A nanobody against an HPt domain-containing protein from Cellulomonas aerilata

The surface this nanobody covers on its target, an HPt domain-containing protein from Cellulomonas aerilata, is largely helical, with nonpolar side chains lying among charged ones. All structures and effects described here come from computational prediction, not measurement.

Target sequence: MGVVSGTPELIARLWARFQPLAVQRVGAVGEYVRAGTEGSDAMYEAARQAAHDLVGSLGSYGHPEGSVLAARLEELLGDRPGAMSAAARSEAQTLVASLEQEVGR

Starting nanobody: EVQLVESGGGLVQAGGSLRLFCAASGFTLNDYLIAWLRQAPGKRREWVALIARDGKTKYADSVKDRFTISRDNAKNTVSLQMNSLKPEDTAIYFCARADKTSQLLWGQGTQVTVSS

Predicted structure:
């Protein structure tokens, strides 16, 4: 299969359809990260799933740097509710802000 | 100062294999999540593979089961074993890490060319 001249245009159209979901997923992670110790187990599960989904999808829709940031964010969320240290939460807040910018463009 | 340097690229026939290396200076790779990305001429950069600090790996669907990312802590390197190479794998390959400011630190890249 050769390179199709419309491939960048196809990816841009797919991104336009996917972008609202990406924004929603970053928002879900942001809610949990901002909640800190007040975050519920349900918020944790939603944030973990959202971060996981962003890793796989952002690169497919032309945002590969976002996939790397999402993977770091997933790592910081940890393997259970409440796993984030204060330092990890501070970094996670920065990553959420960066992802908000990435997915909003 | 702080640098990532990719190596191991080259020209290979379709179906062949290459192993890429990412070497760090100025920091310890094991303290960071490390990713490989690639960019073909005229195409957007795409994510390829990553390895987390705990050793967990993830791969883009297009390379799953053909590429393997691994870390060698003793040598302070991350490598990408690329098997069953296809012409569509032709690209400049970059390794990257996220720093604490959520920016990516990149290497200069290494060219991989797969001929049919």
């Amino acid at each position: 299969m050769g390179v199709v001249s419309g491939t960048p245009e196809l990816i841009a159209r797919l991104w336009a359809r996917f972008q609202p979901l990406a924004v929603q997923r970053v928002g879900a992670v942001g809610e949990y990260v901002r909640a800190g110790t007040e975050g519920s187990d349900a918020m944790y599960e939603a944030a973990r799933q959202a971060a996981h989904d962003l890793v796989g999808s952002l690169g497919s829709y032309g945002h590969p740097e976002g996939s790397v940031l999402a993977a770091r964010l997933e790592e910081l969320l940890g393997d259970r509710p409440g796993a984030m240290s204060a330092a990890a939460r501070s970094e996670a807040q920065t990553l959420v802000a960066s992802l908000e910018q990435e997915v909003g463009r | 100062e702080v640098q990532l340097v990719e190596s191991g690229g080259g020209l290979v026939q379709a179906g062949g294999s290459l192993r890429l290396f990412c070497a760090a200076s100025g920091f310890t790779l094991n303290d960071y999540l490390i990713a490989w990305l690639r960019q073909a001429p005229g195409k957007r950069r795409e994510w390829v593979a990553l390895i987390a600090r705990d050793g967990k790996t993830k791969y883009a669907d297009s390379v799953k089961d053909r590429f393997t990312i691994s870390r060698d802590n003793a040598k302070n390197t991350v490598s990408l074993q690329m098997n069953s190479l296809k012409p569509e794998d032709t690209a400049i390959y970059f390794c990257a890490r996220a720093d604490k400011t959520s920016q990516l630190l990149w290497g200069q890249g290494t060219q991989v060319t797969v001929s049919s």

Residues are numbered sequentially along each chain, not by an antibody scheme. The target's nonpolar patch includes Val55, Pro64, Val68, Leu69 and Ala71, with Glu65, Arg72, Glu74 and Glu75 nearby. Each variant is made from and compared with the working design, the best nanobody so far.

What is the expected effect of methionine in place of Ala35, aspartate in place of Arg53, arginine in place of Ser102 and serine in place of Leu104? Binding is expected to fall sharply, and no reliable complex emerges. Arg53 forms a salt bridge with target Glu75, which aspartate would probably repel. Packing by Ala35 and Leu104 against target Val68 may also suffer.

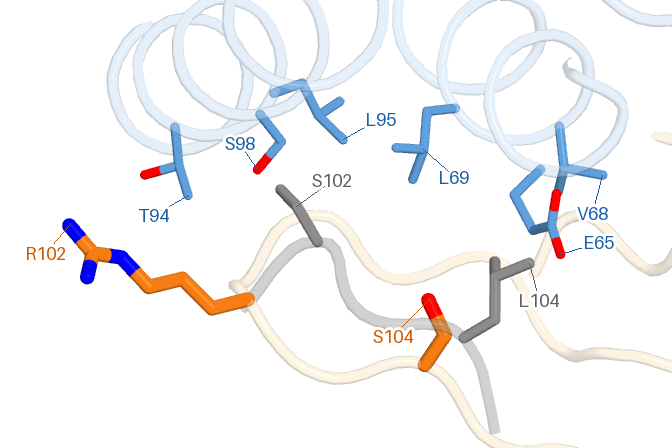
Arginine in place of Ser102 and serine in place of Leu104, overlaid on the earlier pose near target Glu65, Val68 and Leu95, with old side chains gray, new ones orange and target residues blue. The close-ups each come from a single predicted structure, whose polar contacts are dashed; the text goes by what most predictions agree on, which may be fewer bonds.

Would the nanobody bind better or worse with tryptophan in place of Leu50, asparagine in place of Asp54, glutamine in place of Lys58 and lysine in place of Leu104? Far worse, by prediction, with no dependable pose. Tryptophan may be too large where Leu50 meets target Ala71, and neutral glutamine cannot keep Lys58's salt bridge to target Glu74.

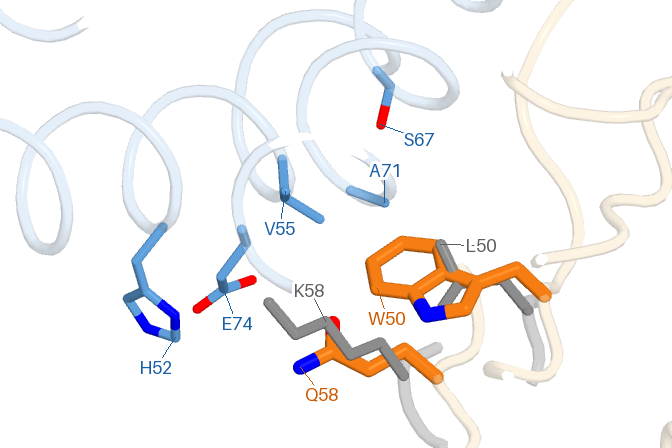
Tryptophan in place of Leu50 and glutamine in place of Lys58, near target His52, Ala71 and Glu74.

Is binding stronger or weaker with threonine in place of Ala52, proline in place of Arg53, leucine in place of Ala98 and glycine in place of Ser102? Stronger, as modelled, and this becomes the working design. In the CDR3 loop, Ala98 only grazes target Leu69, whereas leucine reaches target Val68, Leu69 and Arg72. In CDR2, Thr52 adds a hydrogen bond to target Glu75, while Pro53 gives up the salt bridge there but removes a positive charge beside target Arg72. Gly102 loses serine's hydrogen bond to target Leu95. The added packing plausibly helps, though no mutation can be credited alone.

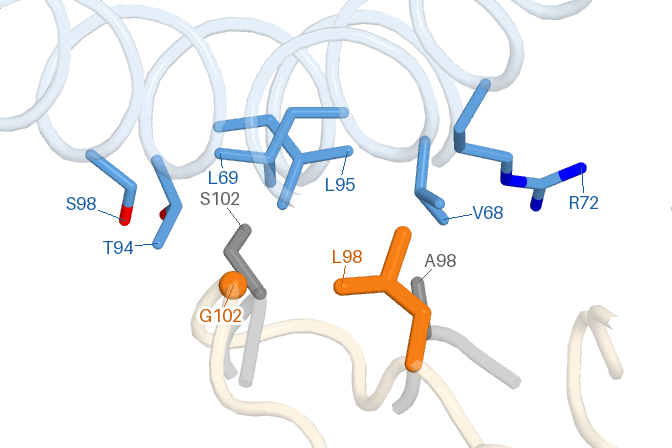
Glycine in place of Ser102 and leucine in place of Ala98, near target Val68, Leu69, Arg72 and Leu95.

Is binding diminished or not with isoleucine in place of Lys58 and valine in place of Asp99? It is predicted to be greatly diminished, leaving no credible pose. Asp99 hardly touches the target, so the lost salt bridge from Lys58 to target Glu74 is the likelier cause.

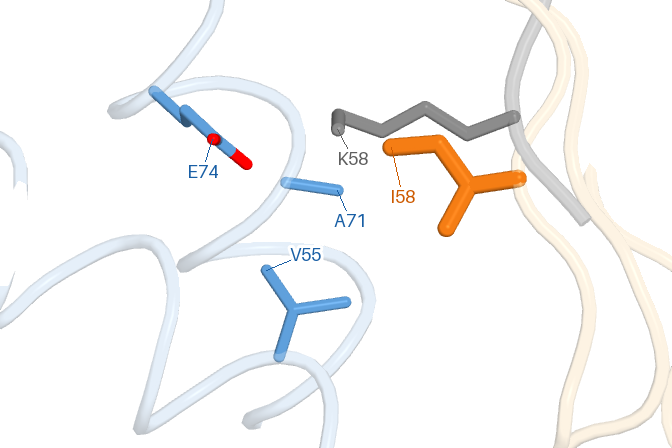
Isoleucine in place of Lys58, near target Val55, Ala71 and Glu74.

What should follow from tyrosine in place of both Leu50 and Thr52, asparagine in place of Lys100 and threonine in place of Gly102? Much weaker binding is expected, and the nanobody's placement is uncertain. Aromatic rings may crowd the helix where Leu50 meets target Ala71 and Thr52 bonds to target Glu75.

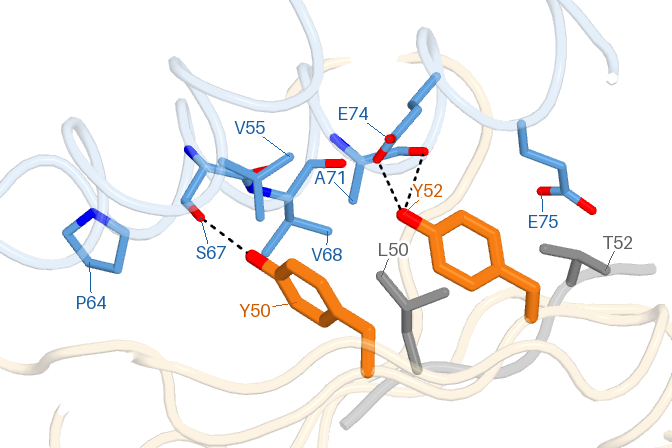
Tyrosine in place of Leu50 and Thr52, near target Ala71, Glu74 and Glu75.

Would the variant with proline in place of Lys56 and alanine in place of Leu98 bind the target better or worse than the working design? Much worse in the prediction, which finds no firm pose. Lys56 only brushes target Glu75, while Leu98 covers target Val68, Leu69 and Arg72. Alanine probably forfeits that packing, though proline could also distort CDR2.

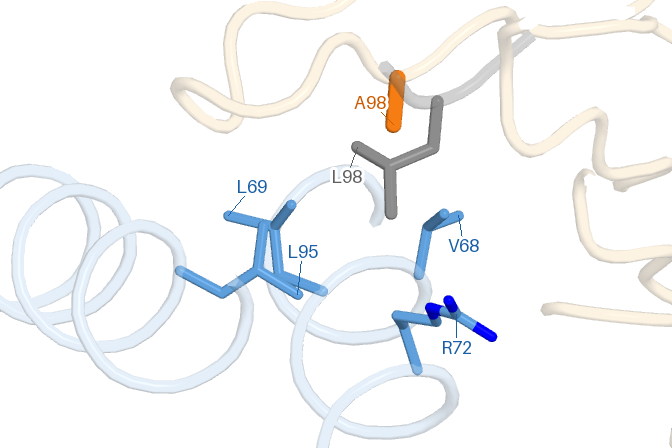
Alanine in place of Leu98, near target Val68, Leu69 and Arg72.

Is the variant with histidine in place of Thr101 and isoleucine in place of Gly102 a stronger or weaker binder? Far weaker, as computed. Ile102 gains packing against target Thr94 and Leu95, but position 101 loses its backbone hydrogen bond to target Ser98. Contacts with target Val68, Glu75 and Glu91 are lost elsewhere, suggesting that the added bulk shifts the nanobody.

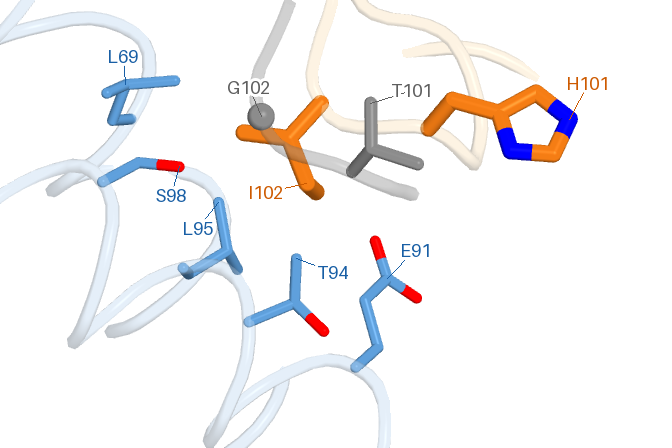
Isoleucine in place of Gly102 and histidine in place of Thr101, near target Thr94, Leu95 and Ser98.

Does binding diminish or hold with arginine in place of Ala35, glutamate in place of Leu50, lysine in place of Asp54 and asparagine in place of Gly102? Predicted binding diminishes greatly, with no convincing complex. Ala35 and Leu50 rest on target Val68 and Ala71, nonpolar surfaces where burying a charge is probably costly.

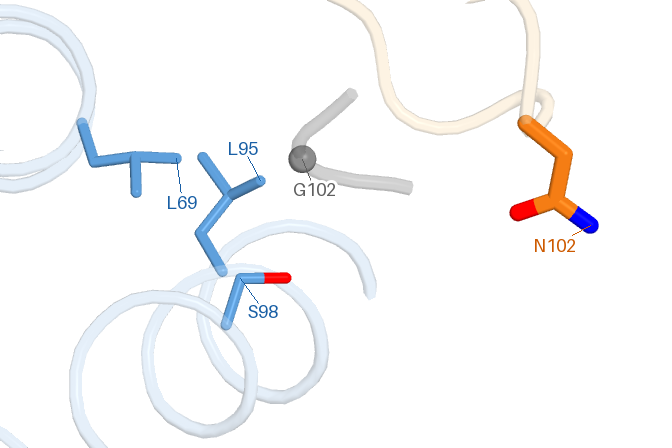
Asparagine in place of Gly102, overlaid on the earlier pose near target Leu69, Leu95 and Ser98.

How is binding affected by isoleucine in place of Leu33, phenylalanine in place of Leu50, asparagine in place of Leu98 and aspartate in place of Gly102? It is expected to drop steeply, and the pose is unresolved. These leucines all lie against the target helix bearing Val68, Ala71 and Arg72. Polar asparagine seems an especially poor substitute there.

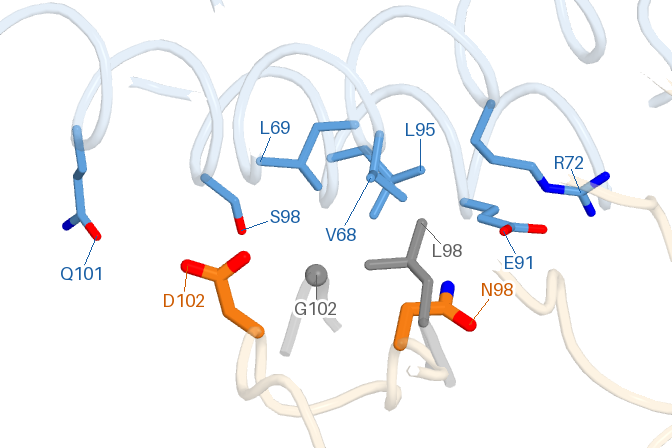
Asparagine in place of Leu98 and aspartate in place of Gly102, overlaid on the earlier pose near target Val68, Leu69 and Leu95.

Would binding be better or worse with glutamate in place of Asp54, arginine in place of Lys56, valine in place of Thr101 and lysine in place of Leu104? Worse, as modelled. Glu54 and Arg56 gain salt bridges to target Arg72 and Glu75, respectively, but nanobody Thr52 loses its hydrogen bond and Leu98 its contact with target Arg72. Surface salt bridges compete with water and may not repay those losses.

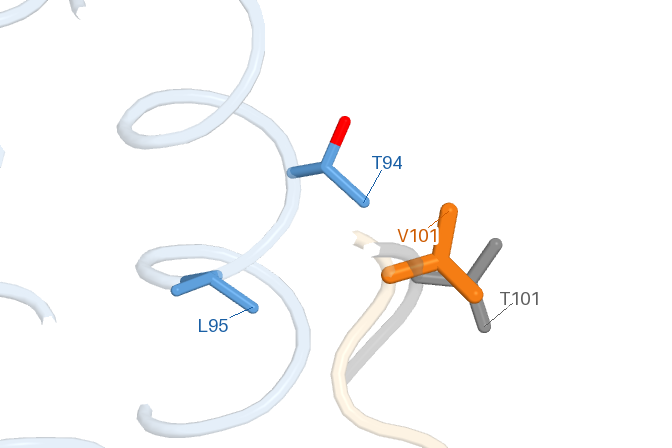
Valine in place of Thr101, near target Thr94 and Leu95.

Do asparagine in place of Thr52 and serine in place of Thr101 give a stronger or weaker binder? Neither: it is predicted to be about on par, and the working design stays. Asn52 trades a hydrogen bond with target Glu75 for one with target Arg72. Ser101 keeps the backbone hydrogen bond to target Ser98.

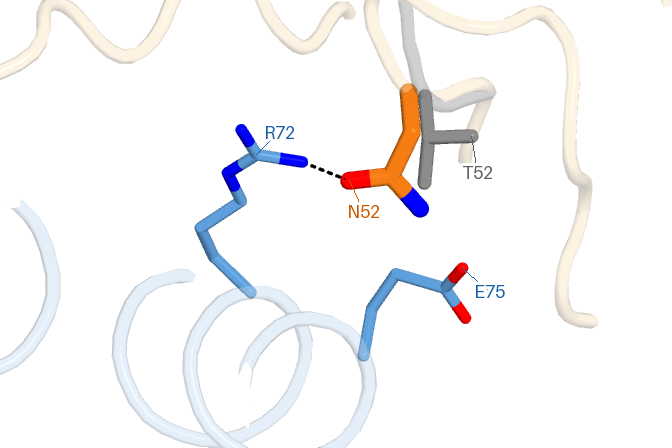
Asparagine in place of Thr52, near target Arg72 and Glu75.

Is binding reduced or not with glycine in place of Leu50 and phenylalanine in place of Asp54? It is predicted to be reduced. Phenylalanine removes a negative charge near target Glu75 but makes little contact. Glycine leaves no side chain to cover target Ala71, probably the greater cost.

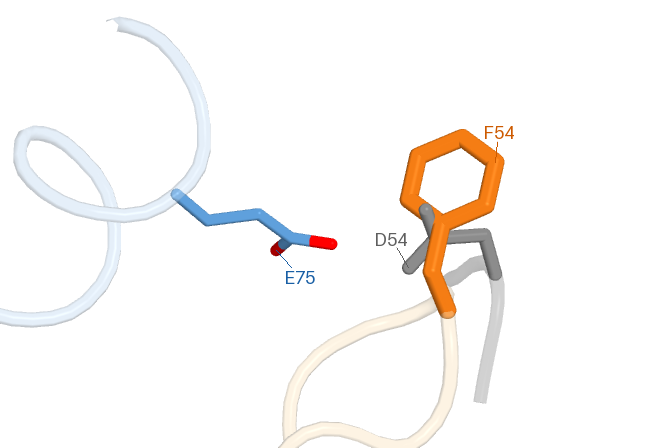
Phenylalanine in place of Asp54, near target Glu75.

What is the expected effect of valine in place of Leu29 and glutamine in place of Asp99? Binding is expected to improve greatly, and both are carried forward. Position 29 makes no lasting target contact, and position 99 only grazes target Leu95, before and after. Elsewhere, nanobody Leu33 gains packing on target Val68, and Lys100 forms a salt bridge with target Glu91 while nearing the target's like-charged Arg72. The benefit may come indirectly through loop shape, since the mutated residues' own contacts do not explain it.

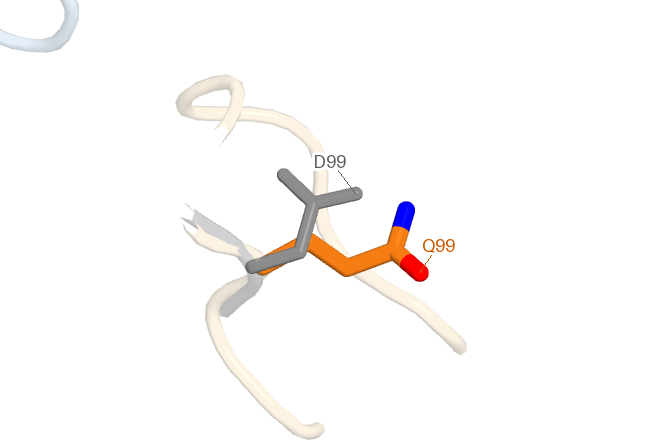
Glutamine in place of Asp99, with no target residue close enough to draw.

Would the nanobody bind better or worse with asparagine in place of Lys56, methionine in place of both Leu98 and Lys100, and glutamine in place of Gly102? Far worse, by computation, with no trustworthy pose. Met100 cannot form the salt bridge to target Glu91, and flexible Met98 may fit target Val68 and Leu69 less snugly than leucine.

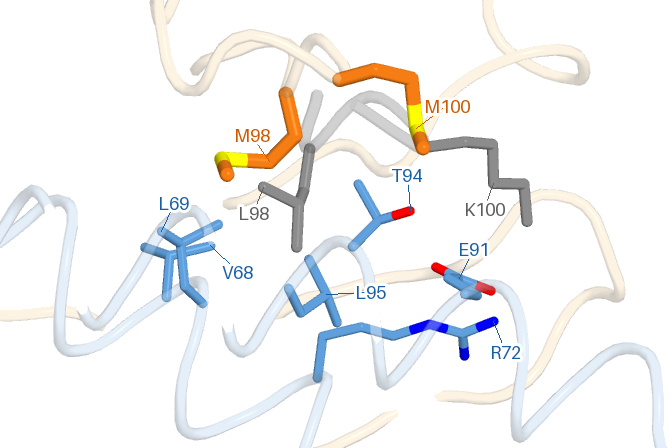
Methionine in place of Leu98 and Lys100, near target Val68, Leu69, Arg72 and Glu91.

Is binding stronger or weaker with tryptophan in place of Leu50, asparagine in place of Asp54, aspartate in place of Lys100 and tyrosine in place of Leu104? Much weaker in the model, which settles on no clear arrangement. Asp100 would probably repel target Glu91, and the large rings may fit poorly against target Ala71 and Glu65.

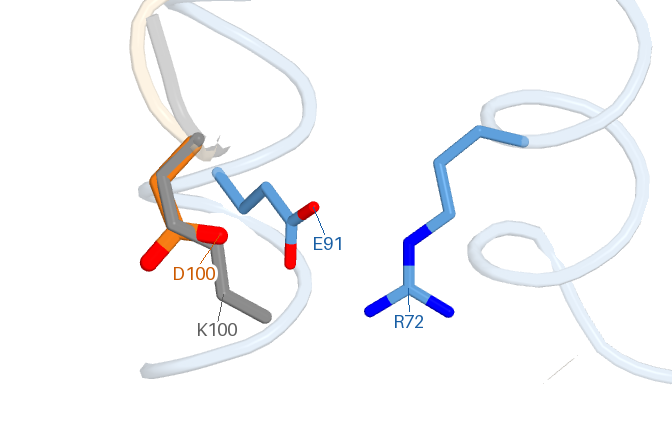
Aspartate in place of Lys100, near target Arg72 and Glu91.

Does binding diminish or hold with threonine in place of Leu50, asparagine in place of Leu98 and lysine in place of both Thr101 and Gly102? It is predicted to diminish sharply, without a reliable pose. Polar residues replace the leucines covering target Ala71, Val68 and Leu69, and the lysines may crowd CDR3 near target Ser98.

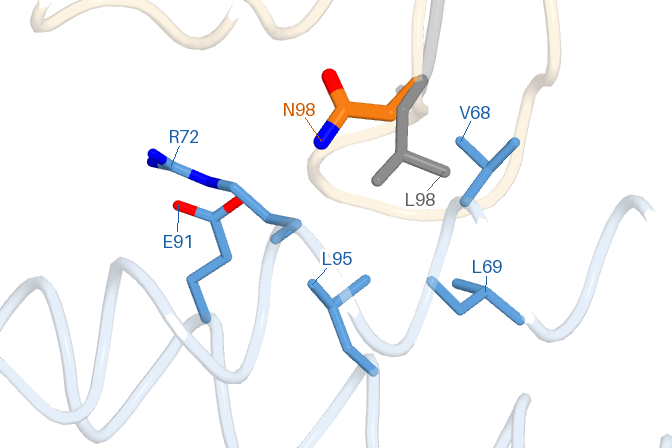
Asparagine in place of Leu98, overlaid on the earlier pose near target Val68, Leu69 and Arg72.

What should phenylalanine in place of Leu50 and proline in place of Leu104 do to binding? They are expected to weaken it greatly, and the nanobody's position is uncertain. The ring may not fit against target Ala71, while proline may bend CDR3 and lose leucine's packing on target Glu65.

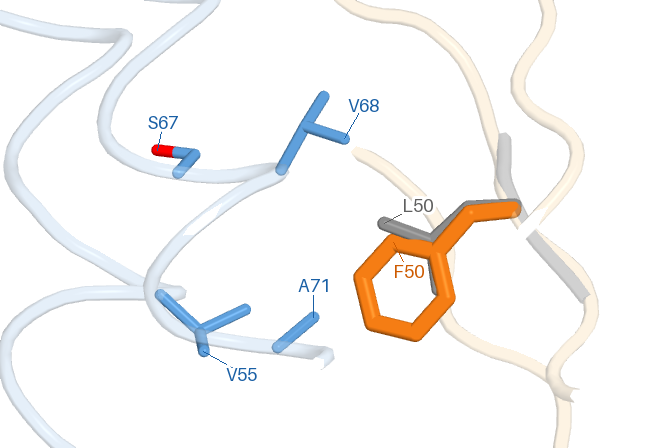
Phenylalanine in place of Leu50, overlaid on the earlier pose near target Val55, Ser67, Val68 and Ala71.

Would the variant with glycine in place of Asp54 and lysine in place of Gln103 bind the target better or worse than the working design? Better, by prediction, and both mutations are kept. Gly54 retains the backbone hydrogen bond to target Glu75 without putting a negative charge beside it. Position 103 makes no stable target contact either way, so relieved repulsion is the likelier explanation, though it is not isolated.

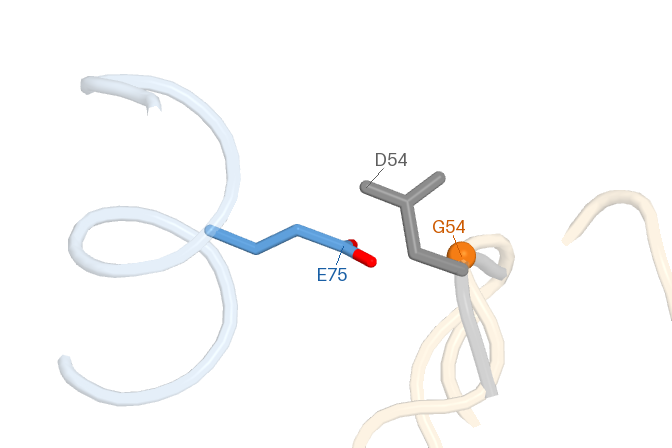
Glycine in place of Asp54, near target Glu75.

This variant is the best overall and is predicted to bind far better than the start. It carries Val29, Thr52, Pro53, Gly54, Leu98, Gln99, Gly102 and Lys103.

Final nanobody: EVQLVESGGGLVQAGGSLRLFCAASGFTVNDYLIAWLRQAPGKRREWVALITPGGKTKYADSVKDRFTISRDNAKNTVSLQMNSLKPEDTAIYFCARLQKTGKLLWGQGTQVTVSS

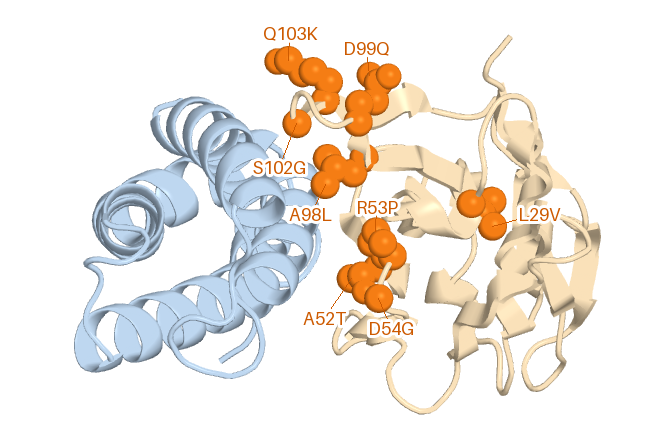
The final complex, with the target pale blue, the nanobody pale orange and side chains that differ from the start as orange spheres.

What does this target want from a binder? The predictions favor aliphatic side chains over its helix from Val68 to Arg72, supplied by nanobody Leu33, Ala35, Leu50 and Leu98. Alongside them, Leu37 and Trp47 cover target Pro64, and Leu104 and Trp106 lie against target Glu65. Around this core, the predictions favor lysines at 58 and 100 for target Glu74 and Glu91, small polar residues at 52 and 101, and glycine at 54 and 102. Valine at 29 and glutamine at 99 are favored as a pair.

The predictions argue against aromatic, polar or missing side chains at 50, replacing Leu98, adding bulk at 102, and placing acidic residues opposite the target's glutamates. Since every variant combines mutations, these preferences for individual positions remain inferences.